The target was a TonB C-terminal domain-containing protein from Sphaerotilaceae: MIPPAPVPAPAPLLGVNGLPLPKTPRTAAELRQQAAERMVAANPTHSYMGKPQDILLAIPVLEVELHADGSIKRINVLRRPGQAPETLQIAIEALHRAAPFGDVSHLPTPWTFIETFLFNDDRKFKPRTLDGG

The starting nanobody, numbered sequentially along its chain, was: EVQLVESGGGLVQAGGSLRLSCAASGSISSLDIMGWYRQAPGKQRVVVASIFGVDLAQYSNSVKGRFTISRDNAKNTVYLQMNSLKPEDTAVYYCWLEDPRGREYWGQGTQVTVSS

Predicted structure:
């Protein structure tokens, strides 16, 4: 009699981006923090967490409008890069890879956050939200 | 549609200090980057310092620790405090603004001369 194969431990619930499902943020500040952390986690080849270089390559600013479930409704470009225009598309794609950002249905409307992207010369970003100085 | 007016240049001895000011007028946004470039004789114009908002300041390596950029958003004015000046800092200093659409605006420049 062959004993049955051990049942594998249940896999963690992962989104299509390979990240755990987002936690429900309790505040706008928690939403902004989780969104920034998810952007780095979802974009390992286009992000960094060290000290930004002395003169940044580009500083695009994006506003993200969300549906109640934390999926992206719209991305508004508040500031375009002055050089390296490809950094804007890198930032937009990074947002899509990191979505969804958590259920926001309990937060005051409008459901938005703004992120400033600190690009180094190698076209990798650090979200300003994660830059302590 | 943005006008930049610099002031504060002059002649100073090495080790001295100067403070440059640049007042901006016209279509000003809180998302503008403002800053300073300089051009020494026979050299390319190069970045000295820039600031986004009031607290994201950036410095070229040659001035870091000696120069301080600051911005008064209520007055639309950017300042460059230049300490421990060296003859190598001699240049025309240009105020610069980059708006959120990537358009650049330049002042007429102010001469800074540092004598030994």
């Amino acid at each position: 009699m062959i004993p049955p194969a051990p049942v594998p431990a249940p896999a963690p619930l992962l989104g299509v981006n390979g990240l755990p499902l987002p936690k429900t943020p309790r505040t706008a500040a928690e939403l902004r923090q989780q969104a920034a952390e998810r952007m780095v986690a979802a974009n390992p080849t286009h992000s960094y967490m060290g000290k930004p270089q002395d003169i940044l390559l580009a500083i695009p600013v994006l506003e993200v409008e969300l549906h109640a479930d934390g999926s992206i409704k719209r991305i508004n470009v508040l500031r375009r890069p002055g050089q390296a225009p490809e950094t804007l598309q890198i930032a937009i794609e990074a947002l899509h890879r990191a979505a969804p950002f958590g259920d926001v249905s309990h937060l005051p409307t409008p459901w938005t956050f703004i992120e400033t992207f600190l690009f180094n010369d190698d076209r990798k970003f650090k979200p300003r939200t994660l830059d302590g100085g | 549609e943005v006008q930049l007016v610099e002031s504060g240049g002059g002649l100073v001895q090495a080790g001295g200090s100067l403070r440059l000011s640049c007042a901006a007028s016209g279509s000003i946004s809180s998302l503008d980057i403002m800053g300073w470039y300089r051009q020494a004789p026979g050299k390319q114009r190069v970045v000295v310092a820039s600031i986004f908002g009031v607290d994201l300041a950036q410095y070229s390596n040659s001035v870091k620790g000696r120069f301080t950029i600051s911005r008064d958003n209520a007055k639309n004015t950017v300042y460059l405090q230049m300490n421990s000046l060296k003859p190598e800092d001699t240049a025309v200093y240009y105020c610069w603004l980059e708006d959120p659409r990537g358009r650049e605006y330049w002042g007429q420049g102010t001469q800074v001369t540092v004598s030994s």

Every structure and every effect on binding described here was a computational prediction, not a measurement.

The first variant, p.Glu98Asn + p.Arg101Leu, altered the binder's CDR3. Glu98 had held target Arg79 through a salt bridge and a backbone hydrogen bond while resting against target Gly82; Arg101 had no steady partner. The modeled complex suggested tighter binding than for the starting design, and the variant became the reference. Asn98 kept the backbone bond and replaced the salt bridge with a hydrogen bond, Leu101 grazed target Arg80, and the backbone of binder Asp99 now bonded to Arg79. Better hydrogen bonding around that arginine may have outweighed the lost charge pair.

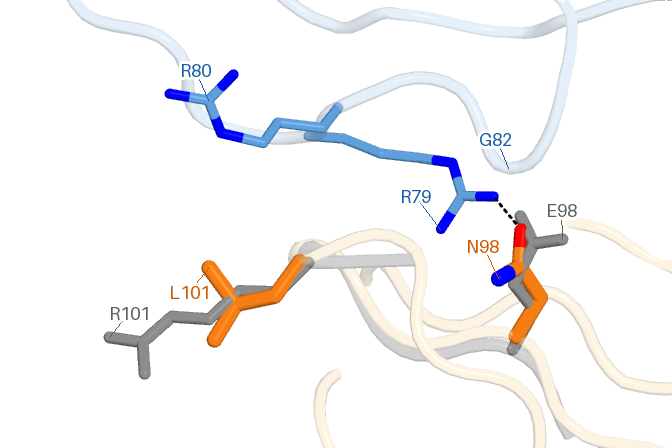
The p.Glu98Asn + p.Arg101Leu sites, with old side chains gray, new ones orange, and target Arg79, Arg80 and Gly82 blue. Throughout, dashed lines are the polar contacts of just the one model drawn; the description keeps to bonds found in a majority of the models.

In p.Asn98Gly + p.Asp99Asn, both replaced residues had been hydrogen-bonded to target Arg79. Predicted binding seemed far weaker than for the reference. The binder could not be placed reliably, so no new contacts could be read. Glycine offers no side chain for hydrogen bonding and may also have loosened the loop.

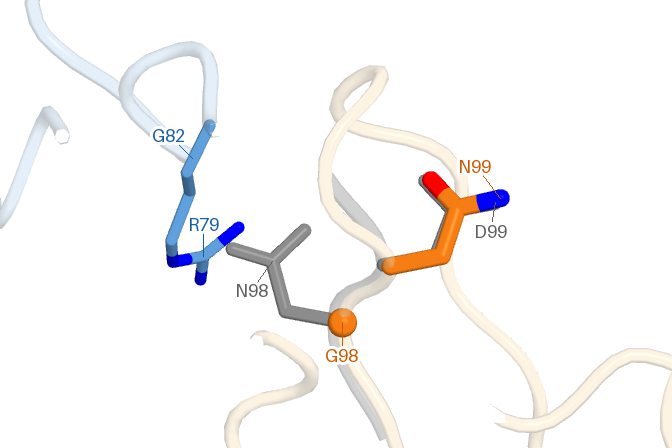
The p.Asn98Gly + p.Asp99Asn sites beside target Arg79 and Gly82.

The same partners of target Arg79 were changed in p.Asn98Glu + p.Asp99Asn. These mutations pushed computed binding downward. Glu98 recovered its salt bridge and kept its backbone bond, but Asn99 only brushed the arginine. The charge pair apparently did not make up for the backbone bond lost at position 99.

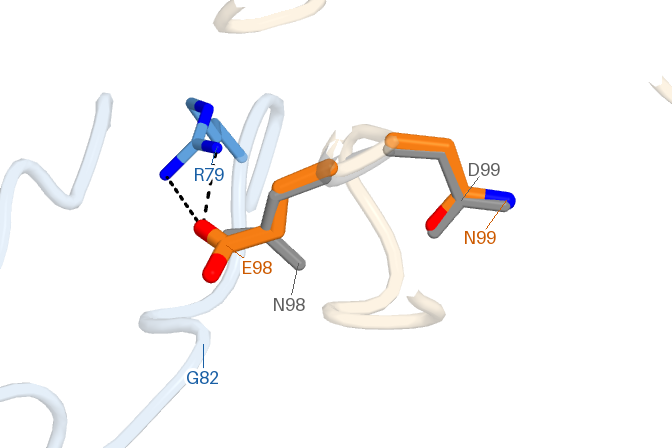
The p.Asn98Glu + p.Asp99Asn sites beside target Arg79 and Gly82.

The variant p.Asp32Ser + p.Phe52Leu involved CDR1 and CDR2. Asp32 had grazed target Arg79, and Phe52 had lightly touched target Ile59, Val61, Arg79, Thr116 and Arg128. The pair was predicted to improve binding and entered the reference. Both new residues made only faint contacts, but target Ile59 now lay against binder Leu56 instead of binder Ile33. A smaller side chain at 52 may have let the loops settle differently, although neither mutation was tested alone.

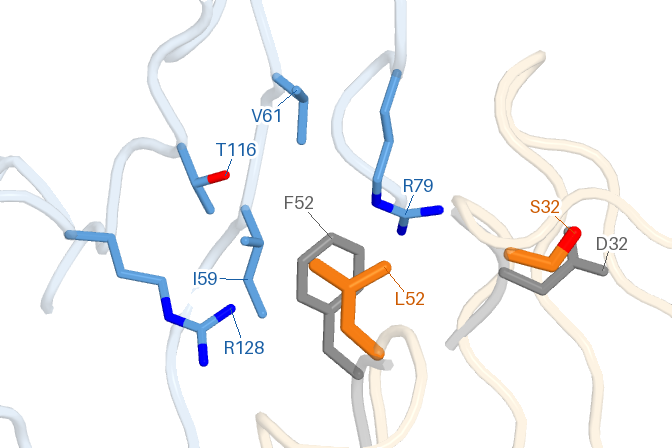
The p.Asp32Ser + p.Phe52Leu sites with target Ile59, Val61, Arg79, Thr116 and Arg128.

Next, p.Tyr59Ile + p.Asp99His replaced a CDR2 tyrosine that skimmed target Asp54 and Ile55, and the aspartate whose backbone bonded to target Arg79. As far as modeled binding went, the combination was detrimental. Binder Ile59 kept the tyrosine's light contacts and binder Leu56 gained packing against target Leu118, but His99 lost the backbone bond. That loss seemed the likelier cause.

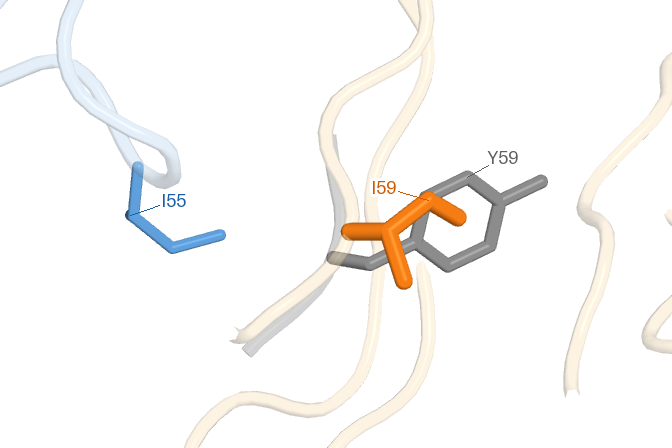
The p.Tyr59Ile site beside target Ile55.

In p.Ser32Glu + p.Leu56Lys, the serine had grazed target Arg79, while the CDR2 leucine had leaned on target Ile59 and Arg128. Relative to the reference, the variant was expected to bind far worse. No dependable arrangement emerged. Lysine would bring a positive charge to a nonpolar contact beside an arginine, a plausible mismatch, though the glutamate may have contributed.

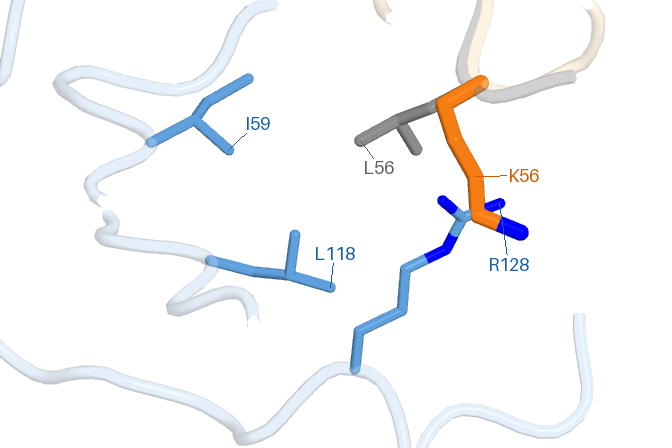
The p.Leu56Lys mutation overlaid on the reference pose, with target Ile59, Leu118 and Arg128.

The variant p.Gln58Asp + p.Asn98Ile + p.Asp99Asn touched separate patches. Gln58 in CDR2 had nestled against target Ile55 and Leu56 and bonded to the latter's backbone, while Asn98 and Asp99 had bonded to target Arg79. The modeling suggested much looser binding. With the binder's position uncertain, the cause could only be inferred: aspartate is shorter than glutamine and lacks its amide donor, and an isoleucine side chain cannot hydrogen-bond.

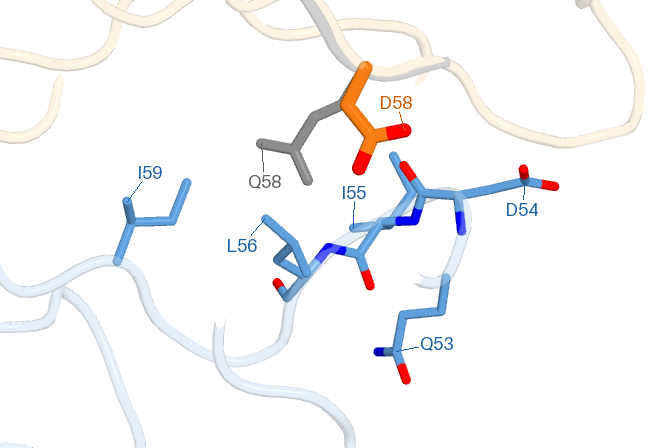
The p.Gln58Asp mutation overlaid on the reference pose, near target Asp54, Ile55 and Leu56.

With p.Ser32Arg + p.Leu56Val + p.Tyr59Phe, the leucine seated against target Ile59 and Arg128 changed together with peripheral residues near target Arg79 and Ile55. Computed binding appeared far weaker than for the reference, and no trustworthy complex resulted. Valine may have been too short to fill the leucine's place, and the new arginine may have been repelled by target Arg79.

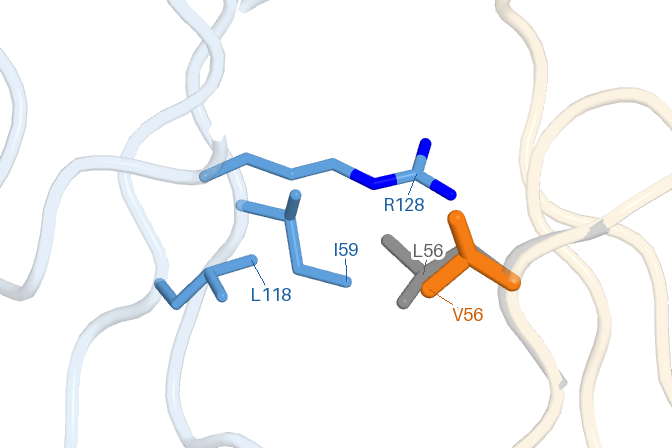
The p.Leu56Val mutation superimposed on the reference pose, with target Ile59, Leu118 and Arg128.

In p.Leu31Ile + p.Ile33Glu + p.Asp99Tyr, every replaced residue had engaged target Arg79, Ile33 by packing and the others through their backbones. Leu31 had also rested on target Leu78. The mutations drove predicted binding sharply downward and left the geometry unresolved. A charge at the formerly nonpolar CDR1 position 33 was one plausible cause, inseparable from the other changes.

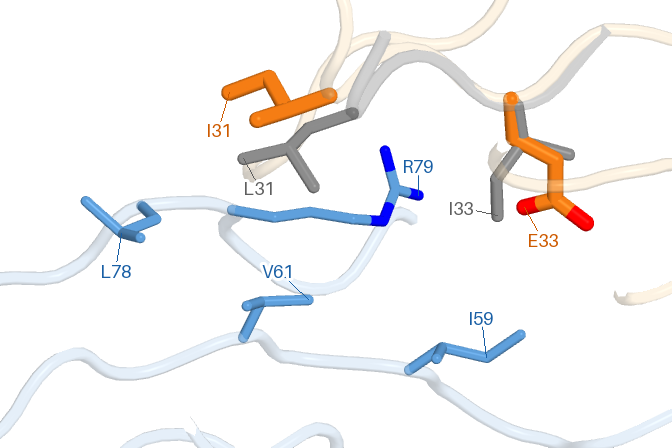
The p.Leu31Ile + p.Ile33Glu mutations on the reference pose, with target Ile59, Val61, Leu78 and Arg79.

The variant p.Gln58Glu + p.Pro100Leu replaced the glutamine bonded to target Leu56 and a CDR3 proline that lay against target Arg79 and paired backbone to backbone with target Arg80. It was predicted to impair binding severely. No contacts could be assigned with confidence. Glutamate matches glutamine in size but cannot donate the same hydrogen bond, and losing the proline ring may have relaxed a useful loop shape.

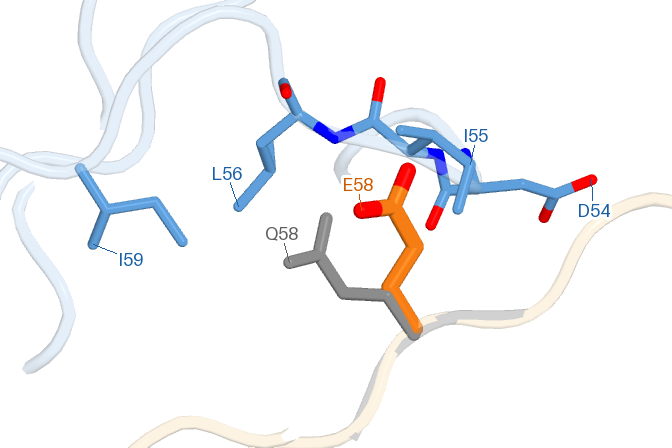
The p.Gln58Glu mutation on the reference pose, with target Asp54, Ile55, Leu56 and Ile59.

In p.Gln58Arg + p.Asp99Trp, larger side chains replaced the hydrogen-bonding partners of target Leu56 and Arg79. For modeled binding, this was strongly detrimental. The binder found no convincing placement, perhaps because neither site could take the added bulk while keeping its hydrogen bond.

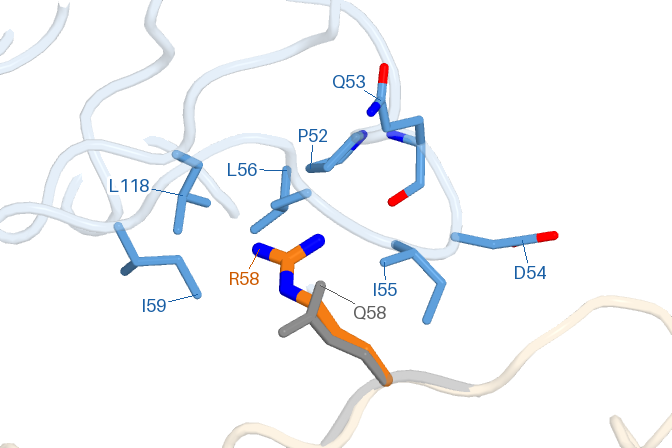
The p.Gln58Arg mutation on the reference pose, near target Asp54, Ile55, Leu56 and Leu118.

The mutations p.Ile33Asp + p.Pro100Trp exchanged side chains that had both pressed against target Arg79. Compared with the reference, the variant was expected to bind much worse, and its orientation was indeterminate. An acid near the arginine was evidently not enough: aspartate would give up nonpolar packing, and tryptophan might crowd the backbone pairing with target Arg80.

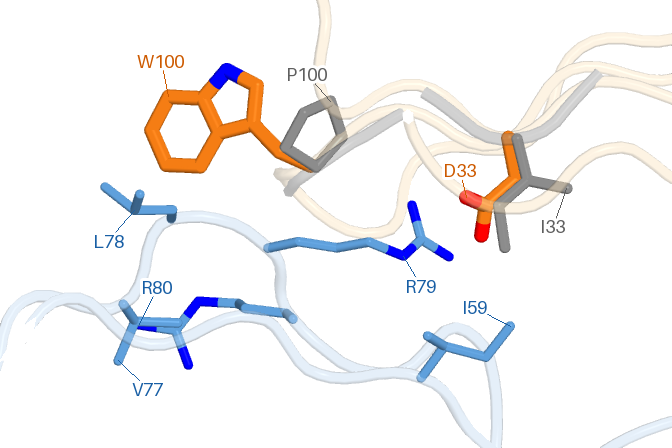
The p.Ile33Asp + p.Pro100Trp mutations on the reference pose, near target Ile59, Leu78, Arg79 and Arg80.

The variant p.Leu52Phe + p.Gln58Ser restored phenylalanine where leucine had grazed target Ile59, Arg79 and Thr116, and shortened the residue lying against target Ile55 and Leu56. The modeled complex suggested far looser binding. Ser58 bonded to the backbone of target Asp54 but lost the glutamine's contacts. Phe52 packed against target Ile59, Val61 and Thr116, and target Ile59 switched from binder Leu56 back to binder Ile33. Since earlier references had tolerated Phe52, losing Gln58 probably contributed, though its share was not isolated.

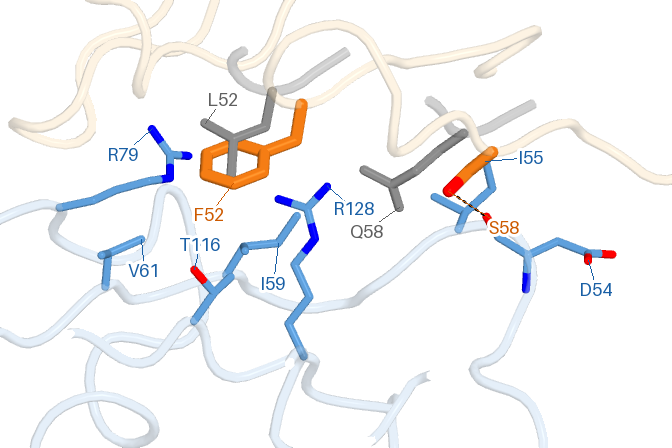
The p.Leu52Phe + p.Gln58Ser sites near target Asp54, Ile55, Ile59, Val61 and Thr116.

In p.Tyr59Phe + p.Asp99Thr, the tyrosine had skimmed target Asp54 and Ile55, and the aspartate had bonded to target Arg79. Predicted binding seemed weaker than for the reference. Phe59 kept the light contacts, whereas Thr99 lost the backbone bond, as asparagine and histidine had. The aspartate side chain may therefore have helped hold its own backbone in position.

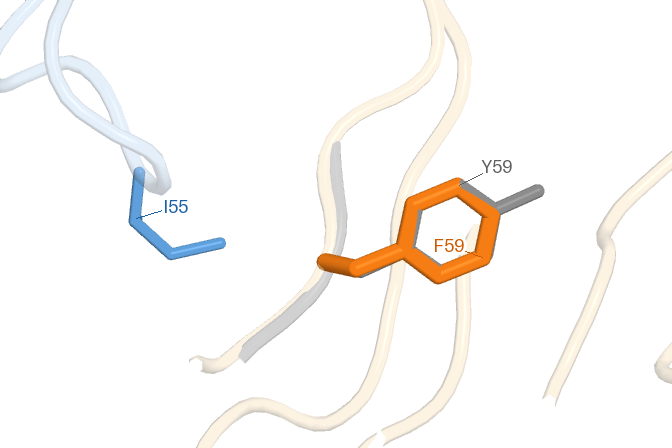
The p.Tyr59Phe site beside target Ile55.

The variant p.Gly53Asp + p.Val54Pro + p.Glu104Asp changed CDR2 and CDR3 residues that had made no steady contact with the target. It pushed computed binding upward and became the reference. Asp53 took over the salt bridge to target Arg128 from binder Asp55, while Pro54 and Asp104 remained without steady partners. Binder Ile33 regained target Ile59, and binder Lys64 lost its packing against target Asp54. A better-placed charge on a proline-stiffened loop could explain the gain, but no mutation could be credited individually.

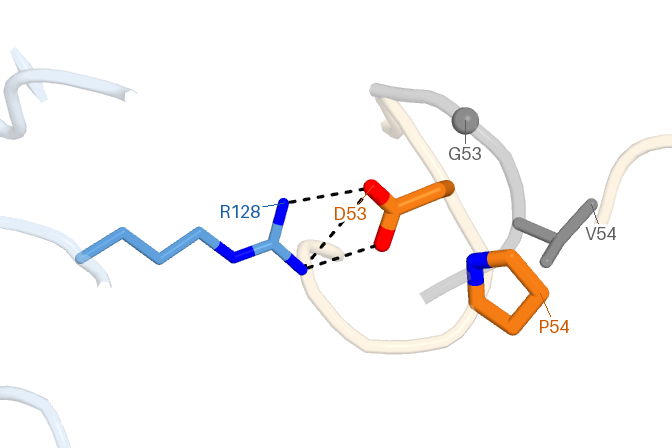
The p.Gly53Asp + p.Val54Pro sites beside target Arg128.

In p.Leu31Val + p.Asn98Ser + p.Leu101Gln, the old residues had respectively rested on target Leu78, bonded to target Arg79 and brushed target Arg80. As far as predicted binding went, the set was detrimental. Ser98 and Gln101 preserved their predecessors' contacts. Val31 kept its backbone bond but shifted its packing from Leu78 to Arg79, and binder Pro100 ceased to pack against that arginine. The shorter valine may have been unable to reach Leu78.

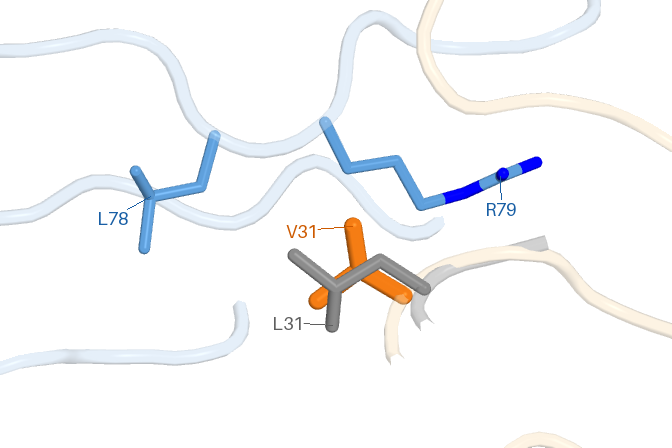
The p.Leu31Val site with target Leu78 and Arg79.

The best design carried p.Asp32Ser + p.Phe52Leu + p.Gly53Asp + p.Val54Pro + p.Glu98Asn + p.Arg101Leu + p.Glu104Asp. Its interface was modeled confidently, and its predicted binding was far better than that of the starting nanobody. Its sequence was: EVQLVESGGGLVQAGGSLRLSCAASGSISSLSIMGWYRQAPGKQRVVVASILDPDLAQYSNSVKGRFTISRDNAKNTVYLQMNSLKPEDTAVYYCWLNDPLGRDYWGQGTQVTVSS

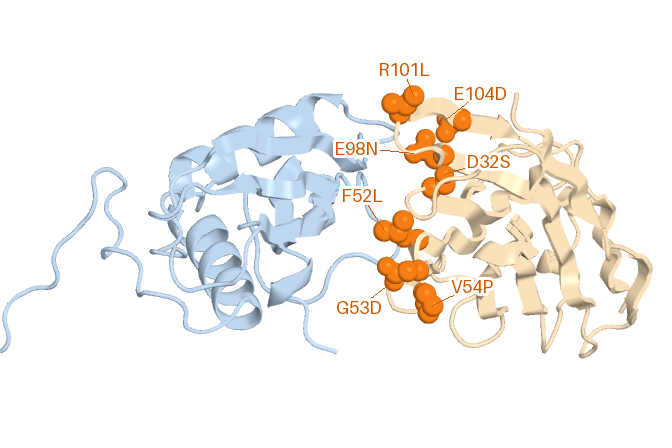
The whole final complex, with the target pale blue, the binder pale orange and side chains that differ from the start as orange spheres.

Overall, the predictions favored a binder that surrounded target Arg79 with hydrogen bonds and packing: a small neutral amide at 98, aspartate at 99, proline at 100, and aliphatic Leu31 and Ile33, which also reached target Leu78 and Ile59, respectively. In CDR2 they favored an acid at 53 facing target Arg128, leucine at 56 against target Ile59, Leu118 and Arg128, and glutamine at 58 bonded to the backbone of target Leu56. The binder's framework residues Val47 and Lys64, never varied, met target Ile55 and Asp54.

The predictions disfavored variants with charges at binder positions 33 or 56, shorter side chains at 31 or 56, or replacements of Gln58, Asp99 or Pro100. Because mutations always came in groups, each of these preferences remained an inference.